Interviewer: The target is a DUF3617 domain-containing protein from Alphaproteobacteria, with this sequence: MLRPGLSIAVLVLALAGCGQASQPIRPGEWEISRSEGARNGPGKLRSSSTRCFRNPSREADPSRKIVLEMIGSDRCDAGKVRVSGGRISGALQCPEFYAFSAHEEPTRGRYSAESVEMTVDMPVFGHVLRQTMTARRVGDC

The starting minibinder is: LSFSDDSFDEEEALEVAEFFRELAEETGDPRFERVAERLAERVPEVAERGENPSIGDLVRDVLQN

Computed backbone of the complex, before any changes:
């Protein structure tokens, strides 16, 4: 009976399983935080805001649309950004940064129904400038 | 840095210049310091002329010249 969170964790977690690989992002009110800094540095919080994301077309999986709205980049092409299966991958293509980013800003992350965490990396002078976005659902709107 | 398409904001542009100074200290790469210096010089010029570039356009201009 020993509370072997070990045994219990192993048995329950292994059997109940991982569950679903992902769930679609839930529309609603989300708190979004953004930070920036060198990839190997601590990063610095640059903004924190709350915004409502809706699914008026009632798509079964609005995750890509909502993630792109969270990114909010009107000057970037997101055609190579994939959002599926709880993962974000690919690259943004932002012409305004072509002077120091060849053609792509690597983009990656994870999401669930109520959380998003992602990074966008910009190569600059042989260093990597990292922007991090974290978002959490805080309610209905 | 600048993913917004907002108009020019002098205080925000100077904060971006300070960010590049921090990168220069963190990385040891003097090119970041030069970017910060050029931004600090350009910001008052842009403000005086009443032009309205985005921060991203300003940074790109400094990096290309």
């Amino acid at each position: 009976m020993l509370r072997p969170g070990l045994s219990i964790a192993v048995l329950v977690l292994a059997l109940a399983g991982c569950g679903q690989a992902s769930q679609p992002i839930r529309p609603g009110e989300w708190e979004i935080s953004r930070s920036e800094g060198a990839r190997n540095g601590p990063g610095k919080l640059r903004s924190s805001s709350t915004r409502c994301f809706r699914n008026p077309s009632r798509e079964a999986d609005p995750s890509r649309k909502i993630v792109l709205e969270m990114i909010g980049s009107d000057r970037c092409d997101a055609g190579k950004v994939r959002v599926s299966g709880g993962r974000i991958s690919g690259a943004l293509q932002c012409p305004e940064f072509y002077a120091f980013s060849a053609h792509e800003e690597p983009t990656r992350g994870r999401y669930s129904a109520e959380s998003v965490e992602m990074t966008v990396d910009m190569p600059v002078f042989g260093h990597v400038l990292r922007q991090t976005m974290t978002a959490r659902r805080v309610g209905d709107c | 840095l600048s993913f917004s398409d907002d108009s020019f904001d002098e205080e925000e542009a100077l904060e971006v210049a300070e960010f590049f100074r921090e990168l220069a200290e963190e990385t040891g790469d003097p090119r970041f310091e030069r970017v910060a210096e050029r931004l600090a010089e350009r910001v008052p010029e842009v403000a005086e002329r009443g032009e309205n570039p985005s921060i991203g356009d300003l940074v790109r201009d400094v990096l290309q010249n």

Designer: Every structure and binding outcome here comes from computation, not from experimental measurement.

Interviewer: How does S2L/F19H in the binder fare?

Designer: It ranks better and becomes the incumbent. S2 only grazes target Q131, whereas leucine makes a hydrophobic contact with target M122. F19 lies against target E36, G37 and L129, while histidine hydrogen-bonds to E36 and touches L45. The binder also repositions, and either mutation could be responsible for the gain.

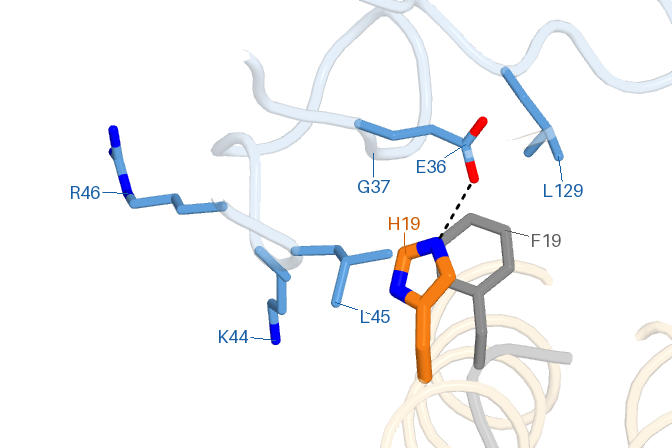
F19H near target E36, L45 and L129, with the old side chain gray, the new one orange and target residues blue. Each close-up shows one of several predicted models, with close polar atoms joined by dashes; the text follows the consensus of the predictions, so the two can differ.

Interviewer: What about H19F/E22Y, both in the first helix?

Designer: The pair is predicted to weaken binding. Phenylalanine still touches target E36 but cannot hydrogen-bond to it, and loses L45. Tyrosine leans on target K44, which E22 hardly reaches, but removes a charge complementary to that lysine. The two effects can't be separated.

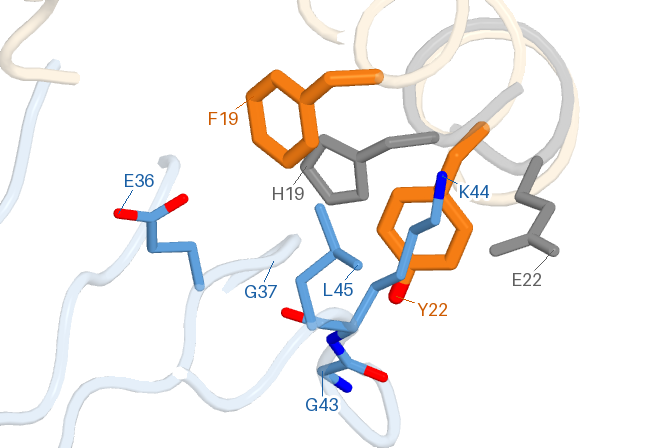
H19F/E22Y beside target E36, K44 and L45.

Interviewer: And two tryptophans, F3W/R31W?

Designer: That mutant ranks far worse. In the incumbent, F3 nestles among target S73, C76, C94, V120 and Q131, and R31 rests against target F125 and hydrogen-bonds to its backbone. Tryptophan may be too bulky at either site, but the mutant has no reliable placement to inspect.

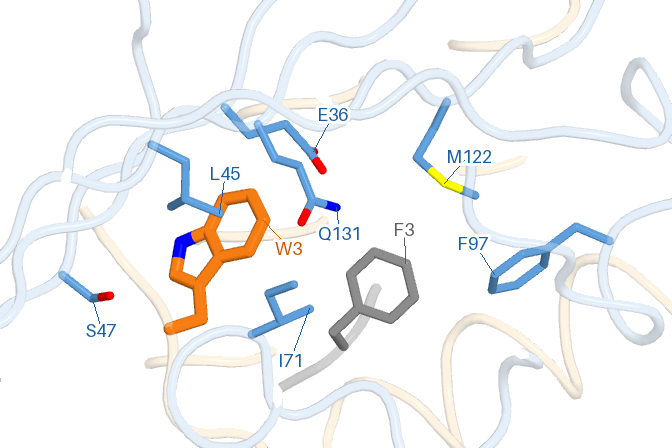
F3W, laid onto the earlier design's pose, near target I71, F97, M122 and Q131.

Interviewer: What does L23M/D29R do?

Designer: It is computed to be strongly unfavorable, with no dependable binding arrangement. Binder L23 normally touches target L129, and D29, in the loop after the first helix, hydrogen-bonds to target H127. A long, positive arginine plausibly disrupts that bond, though methionine could contribute too.

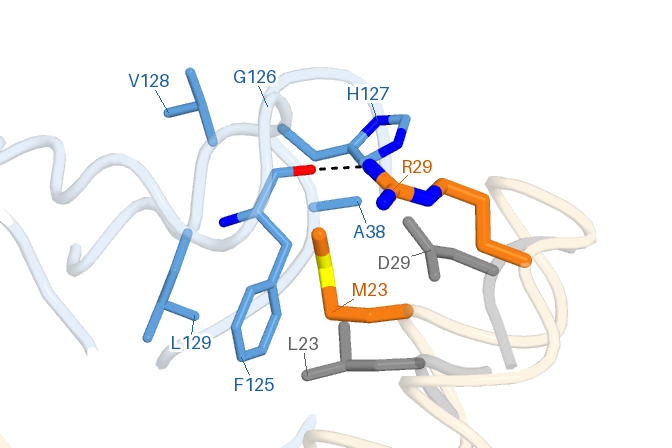
L23M/D29R near target H127 and L129.

Interviewer: How about L1H/E15F?

Designer: It ranks worse. The terminal leucine's hydrophobic contact with target L45 gives way to a histidine that merely brushes E36 and Q131. In the first helix, E15 has no consistent partner, and phenylalanine only skims target L45 and R46, apparently too little to compensate.

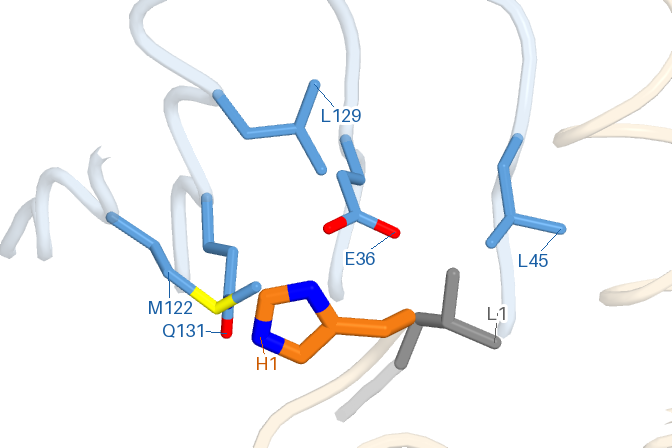
L1H near target E36, L45 and Q131.

Interviewer: What happens with L2S/Q64A?

Designer: Binding is predicted to weaken sharply. Serine gives up the leucine's contact with target M122, and alanine, near the binder's C-terminus, loses Q64's hydrogen bond to the backbone of target E96. Neither small side chain finds a lasting partner, and either loss might matter.

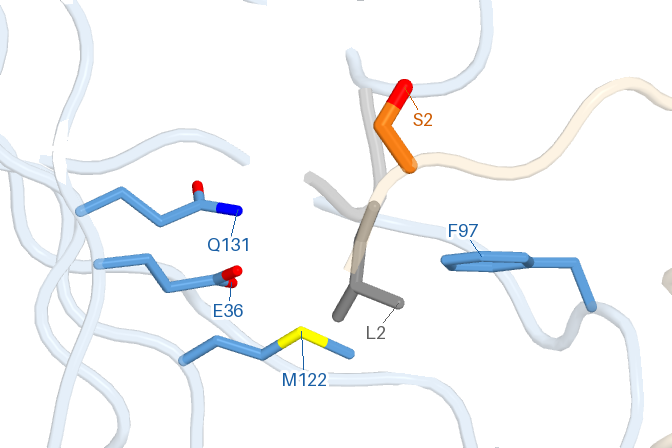
L2S near target F97, M122 and Q131.

Interviewer: And L1R/R31Q?

Designer: This one ranks worse. Arginine leaves target L45 and makes only glancing contacts with R34, R46, I71 and G72, where the target's own arginines may be unwelcoming. Glutamine, in the second helix, stays against target F125 but loses the hydrogen bond to its backbone.

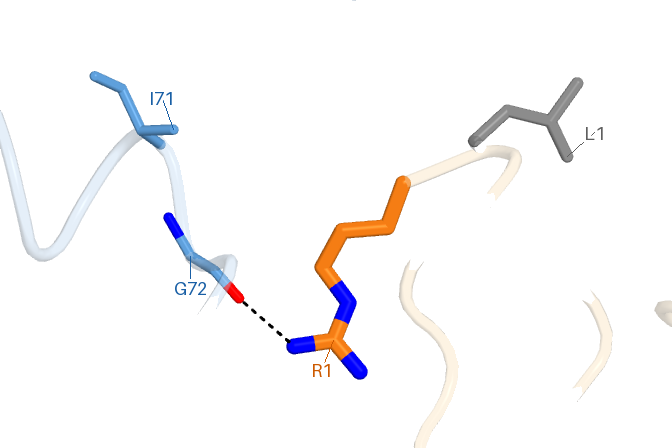
L1R near target I71 and G72, with the old binder laid onto the new pose.

Interviewer: Where does E12R/Q64A land?

Designer: It is computed to be favorable, and both mutations enter the incumbent. E12, in the first helix, has no regular contact, while arginine's long side chain reaches the backbone of target R46 and hydrogen-bonds to it. Alanine again forfeits the bond to target E96, so that bond looks dispensable. The N-terminus rearranges too, with binder L1 taking over target M122 from L2 and also meeting F97.

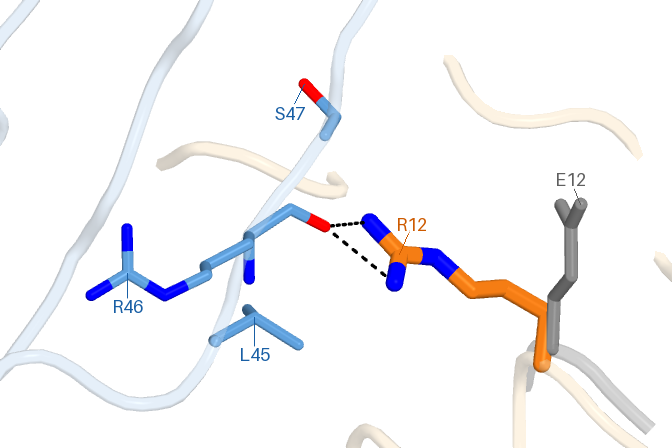
E12R beside target L45, R46 and S47.

Interviewer: What does F32Y do on its own?

Designer: The added hydroxyl is predicted to weaken binding. Like phenylalanine, tyrosine sits against target V124, F125 and H127, and it even hydrogen-bonds to the V124 backbone. But the binder moves, pulling L2 off target E36 and R46, and E26 off target A38. Accommodating the hydroxyl may cost more than its bond returns.

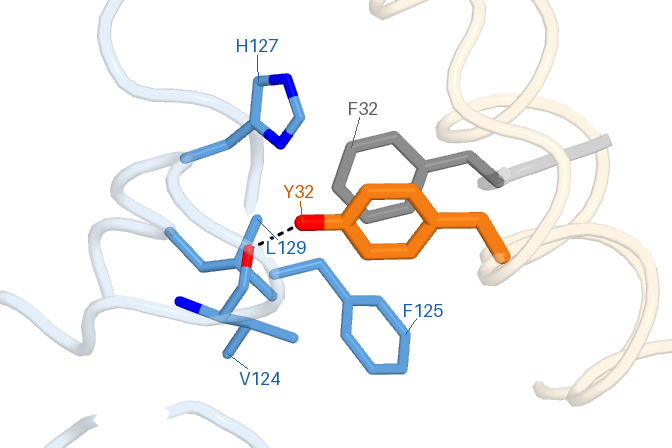
F32Y against target V124, F125 and H127.

Interviewer: How does L2F/H19S compare?

Designer: It ranks worse. L2 now lies along target R34, S35, E36, L45 and R46, with a backbone hydrogen bond to E36. Phenylalanine moves instead to target I71, V120 and Q131. Serine bonds to target R46 but loses histidine's contacts with E36 and L45. Binder E22 gains salt bridges to target K44 and R46, without rescuing the mutant.

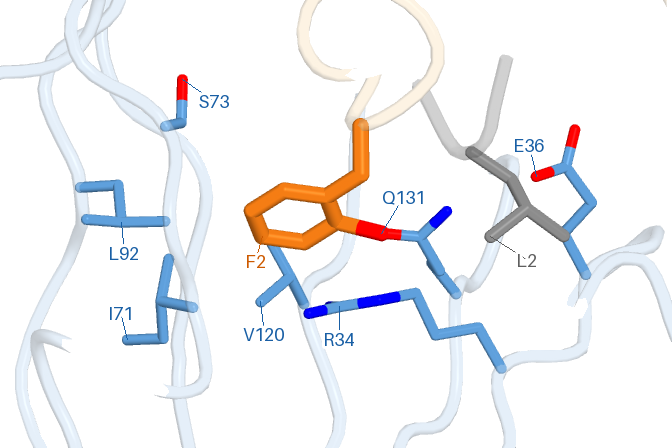
L2F among target E36, I71, V120 and Q131.

Interviewer: What about L1K/D29N?

Designer: Predicted binding is essentially unchanged, so the incumbent stays. Lysine trades hydrophobic contact with target F97 and M122 for a salt bridge to E105. Asparagine keeps the hydrogen bond to target H127 and adds one to the F125 backbone, while binder R31 loses its own bond there. These exchanges may cancel out.

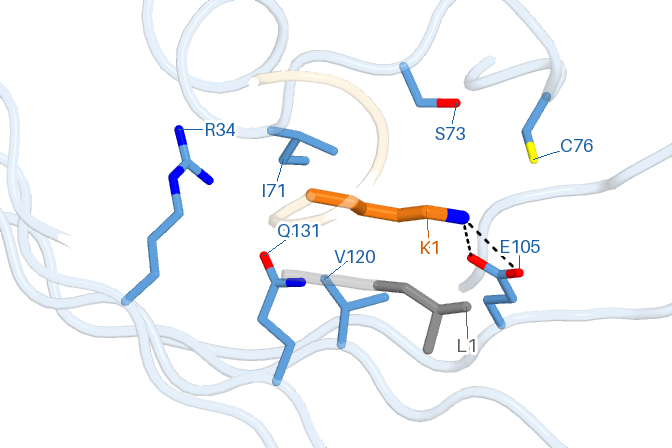
L1K near target E105, with the old binder laid onto the new pose.

Interviewer: And L2S/H19E?

Designer: That combination is computed to be unfavorable. Serine abandons the leucine's contacts around target E36 and L45, and just grazes Q131. Glutamate forms a salt bridge with target R46 but sits near the like-charged E36, a likely penalty. Binder R12 also loses its bond to the target backbone.

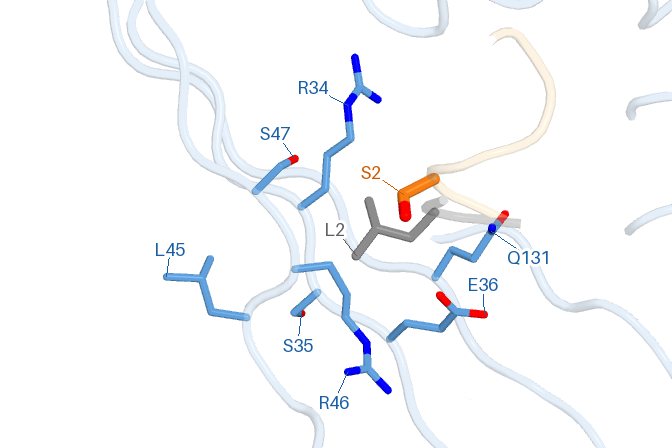
L2S near target E36, L45 and Q131.

Interviewer: What does H19F do by itself?

Designer: It is predicted to strengthen binding and becomes the incumbent. Histidine's hydrogen bond to target E36 disappears, but phenylalanine covers a broader patch: E36, G37, K44, L45 and L129. Binder L1 also settles against target L45, and L2 against F97. Broad nonpolar contact seems worth more here than the bond. The earlier setback with H19F may reflect E22Y or the different background.

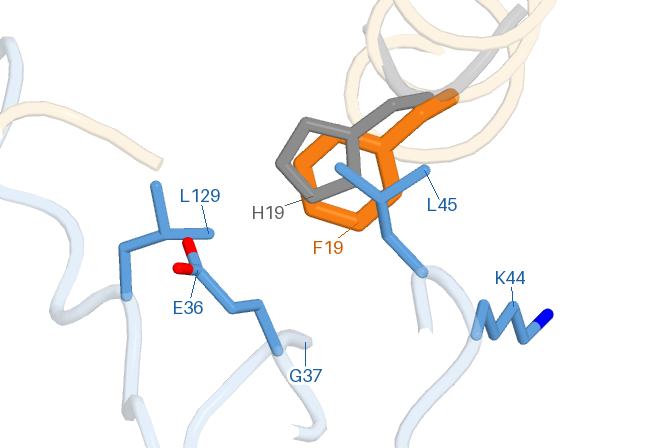
H19F against target E36, G37, K44, L45 and L129.

Interviewer: How does E26T/F32M fare?

Designer: It ranks far worse. E26, late in the first helix, lightly touches target A38 and G41, and threonine loses even that. Methionine meets the same target residues as F32, namely V124, F125 and H127, so those contacts hardly explain so large a drop. A flexible chain may replace a flat ring poorly, but threonine also favors helices less than glutamate does.

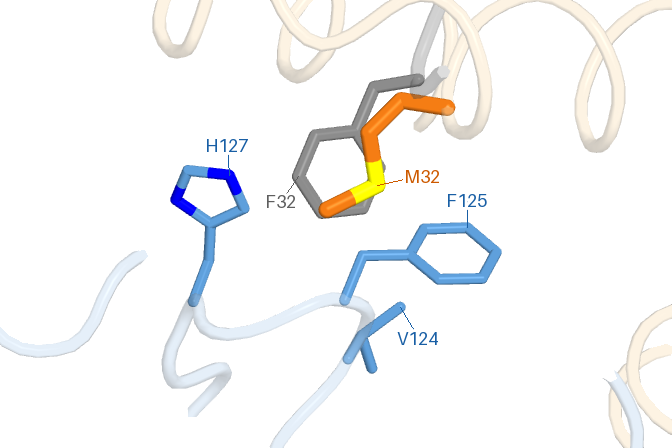
F32M against target V124, F125 and H127.

Interviewer: What about F3H/L23I?

Designer: The pair is predicted to weaken binding greatly. F3 fills a largely hydrophobic pocket that includes target I71, C76, L92, C94, F97, V120 and M122. Histidine leaves these to hydrogen-bond with target S73 and E105. Isoleucine keeps the leucine's contacts with target A38 and L129 and adds G37, so the vacated pocket is the likelier cause.

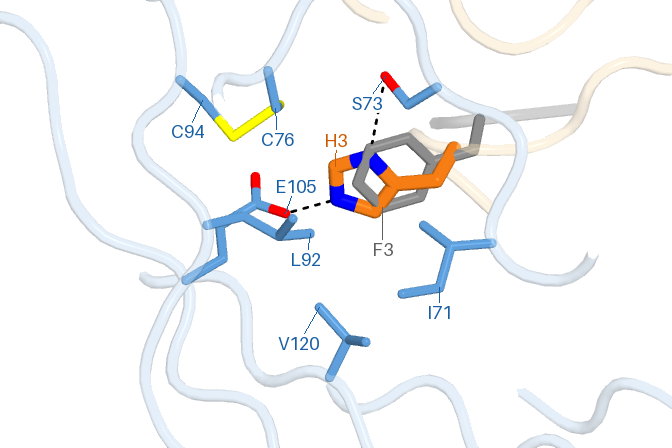
F3H among target I71, S73, L92, E105 and V120.

Interviewer: And F19Q/F32A?

Designer: It is computed to be highly unfavorable. Glutamine hydrogen-bonds to target E36 and touches R46, but gives up the ring's contacts with G37, K44, L45 and L129. Alanine retains target F125 while losing V124 and H127. Removing both rings probably leaves too much surface uncovered, despite new salt bridges from binder E22.

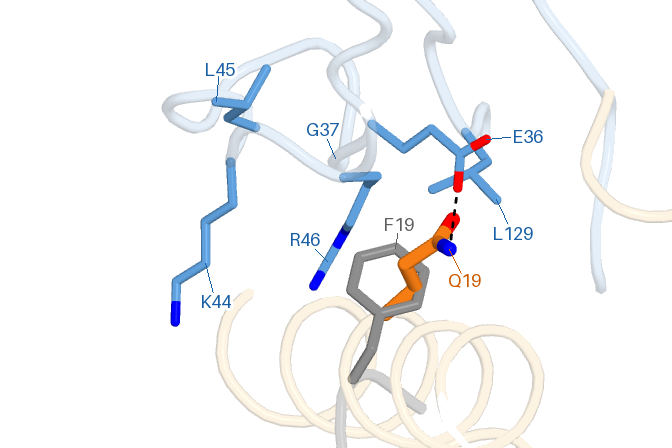
F19Q near target E36, L45, R46 and L129.

Interviewer: What does S7P/V35A do?

Designer: It ranks better and is carried forward. Neither serine nor proline at loop position 7 touches the target consistently, and alanine in the second helix loses valine's contact with target F125. Binder R60 gains contact with target F100, while R12 loses L45. These contacts don't explain the gain. Proline might stiffen the loop, or alanine might stabilize the helix.

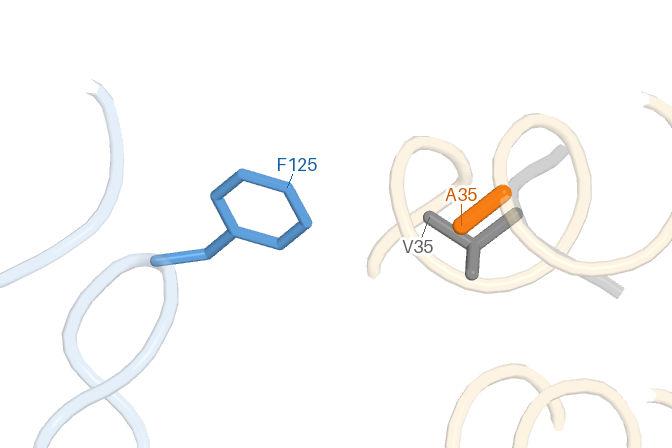
V35A beside target F125.

Interviewer: Which design comes out best overall?

Designer: That last mutant, which ranks far better than the start and has a confidently predicted interface. It carries S2L/S7P/E12R/V35A/Q64A, with F19 restored: LLFSDDPFDEERALEVAEFFRELAEETGDPRFERAAERLAERVPEVAERGENPSIGDLVRDVLAN

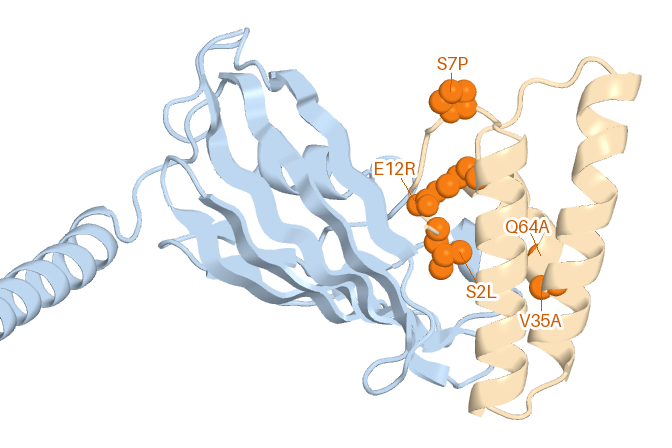
The final complex, with the target pale blue, the binder pale orange and side chains that differ from the start as orange spheres.

Interviewer: So what does this target want from a binder?

Designer: The predictions favor well-fitted hydrophobic side chains, led by three binder phenylalanines. F3 fills the target pocket around I71, L92 and V120. F19 covers the target stretch from E36 to L45, and F32 sits against target V124, F125 and H127. Binder leucines extend the interface, with L1 on target L45, L2 on F97, F100 and M122, L23 on L129, and L63 on F100, V124 and F125.

Among polar contacts, the favored design has binder R12 bonding to the target R46 backbone and D29 to target H127, where asparagine also seems acceptable. Binder R31 lies against target F125, and R60 pairs with target E96.

The predictions argue against tyrosine at binder position 32. Mutants with serine at 2, histidine or tryptophan at 3, or serine, glutamate or glutamine at 19 also rank worse, though each carries a second mutation. Above all, they discourage giving up snug nonpolar contact just to add a hydrogen bond or salt bridge.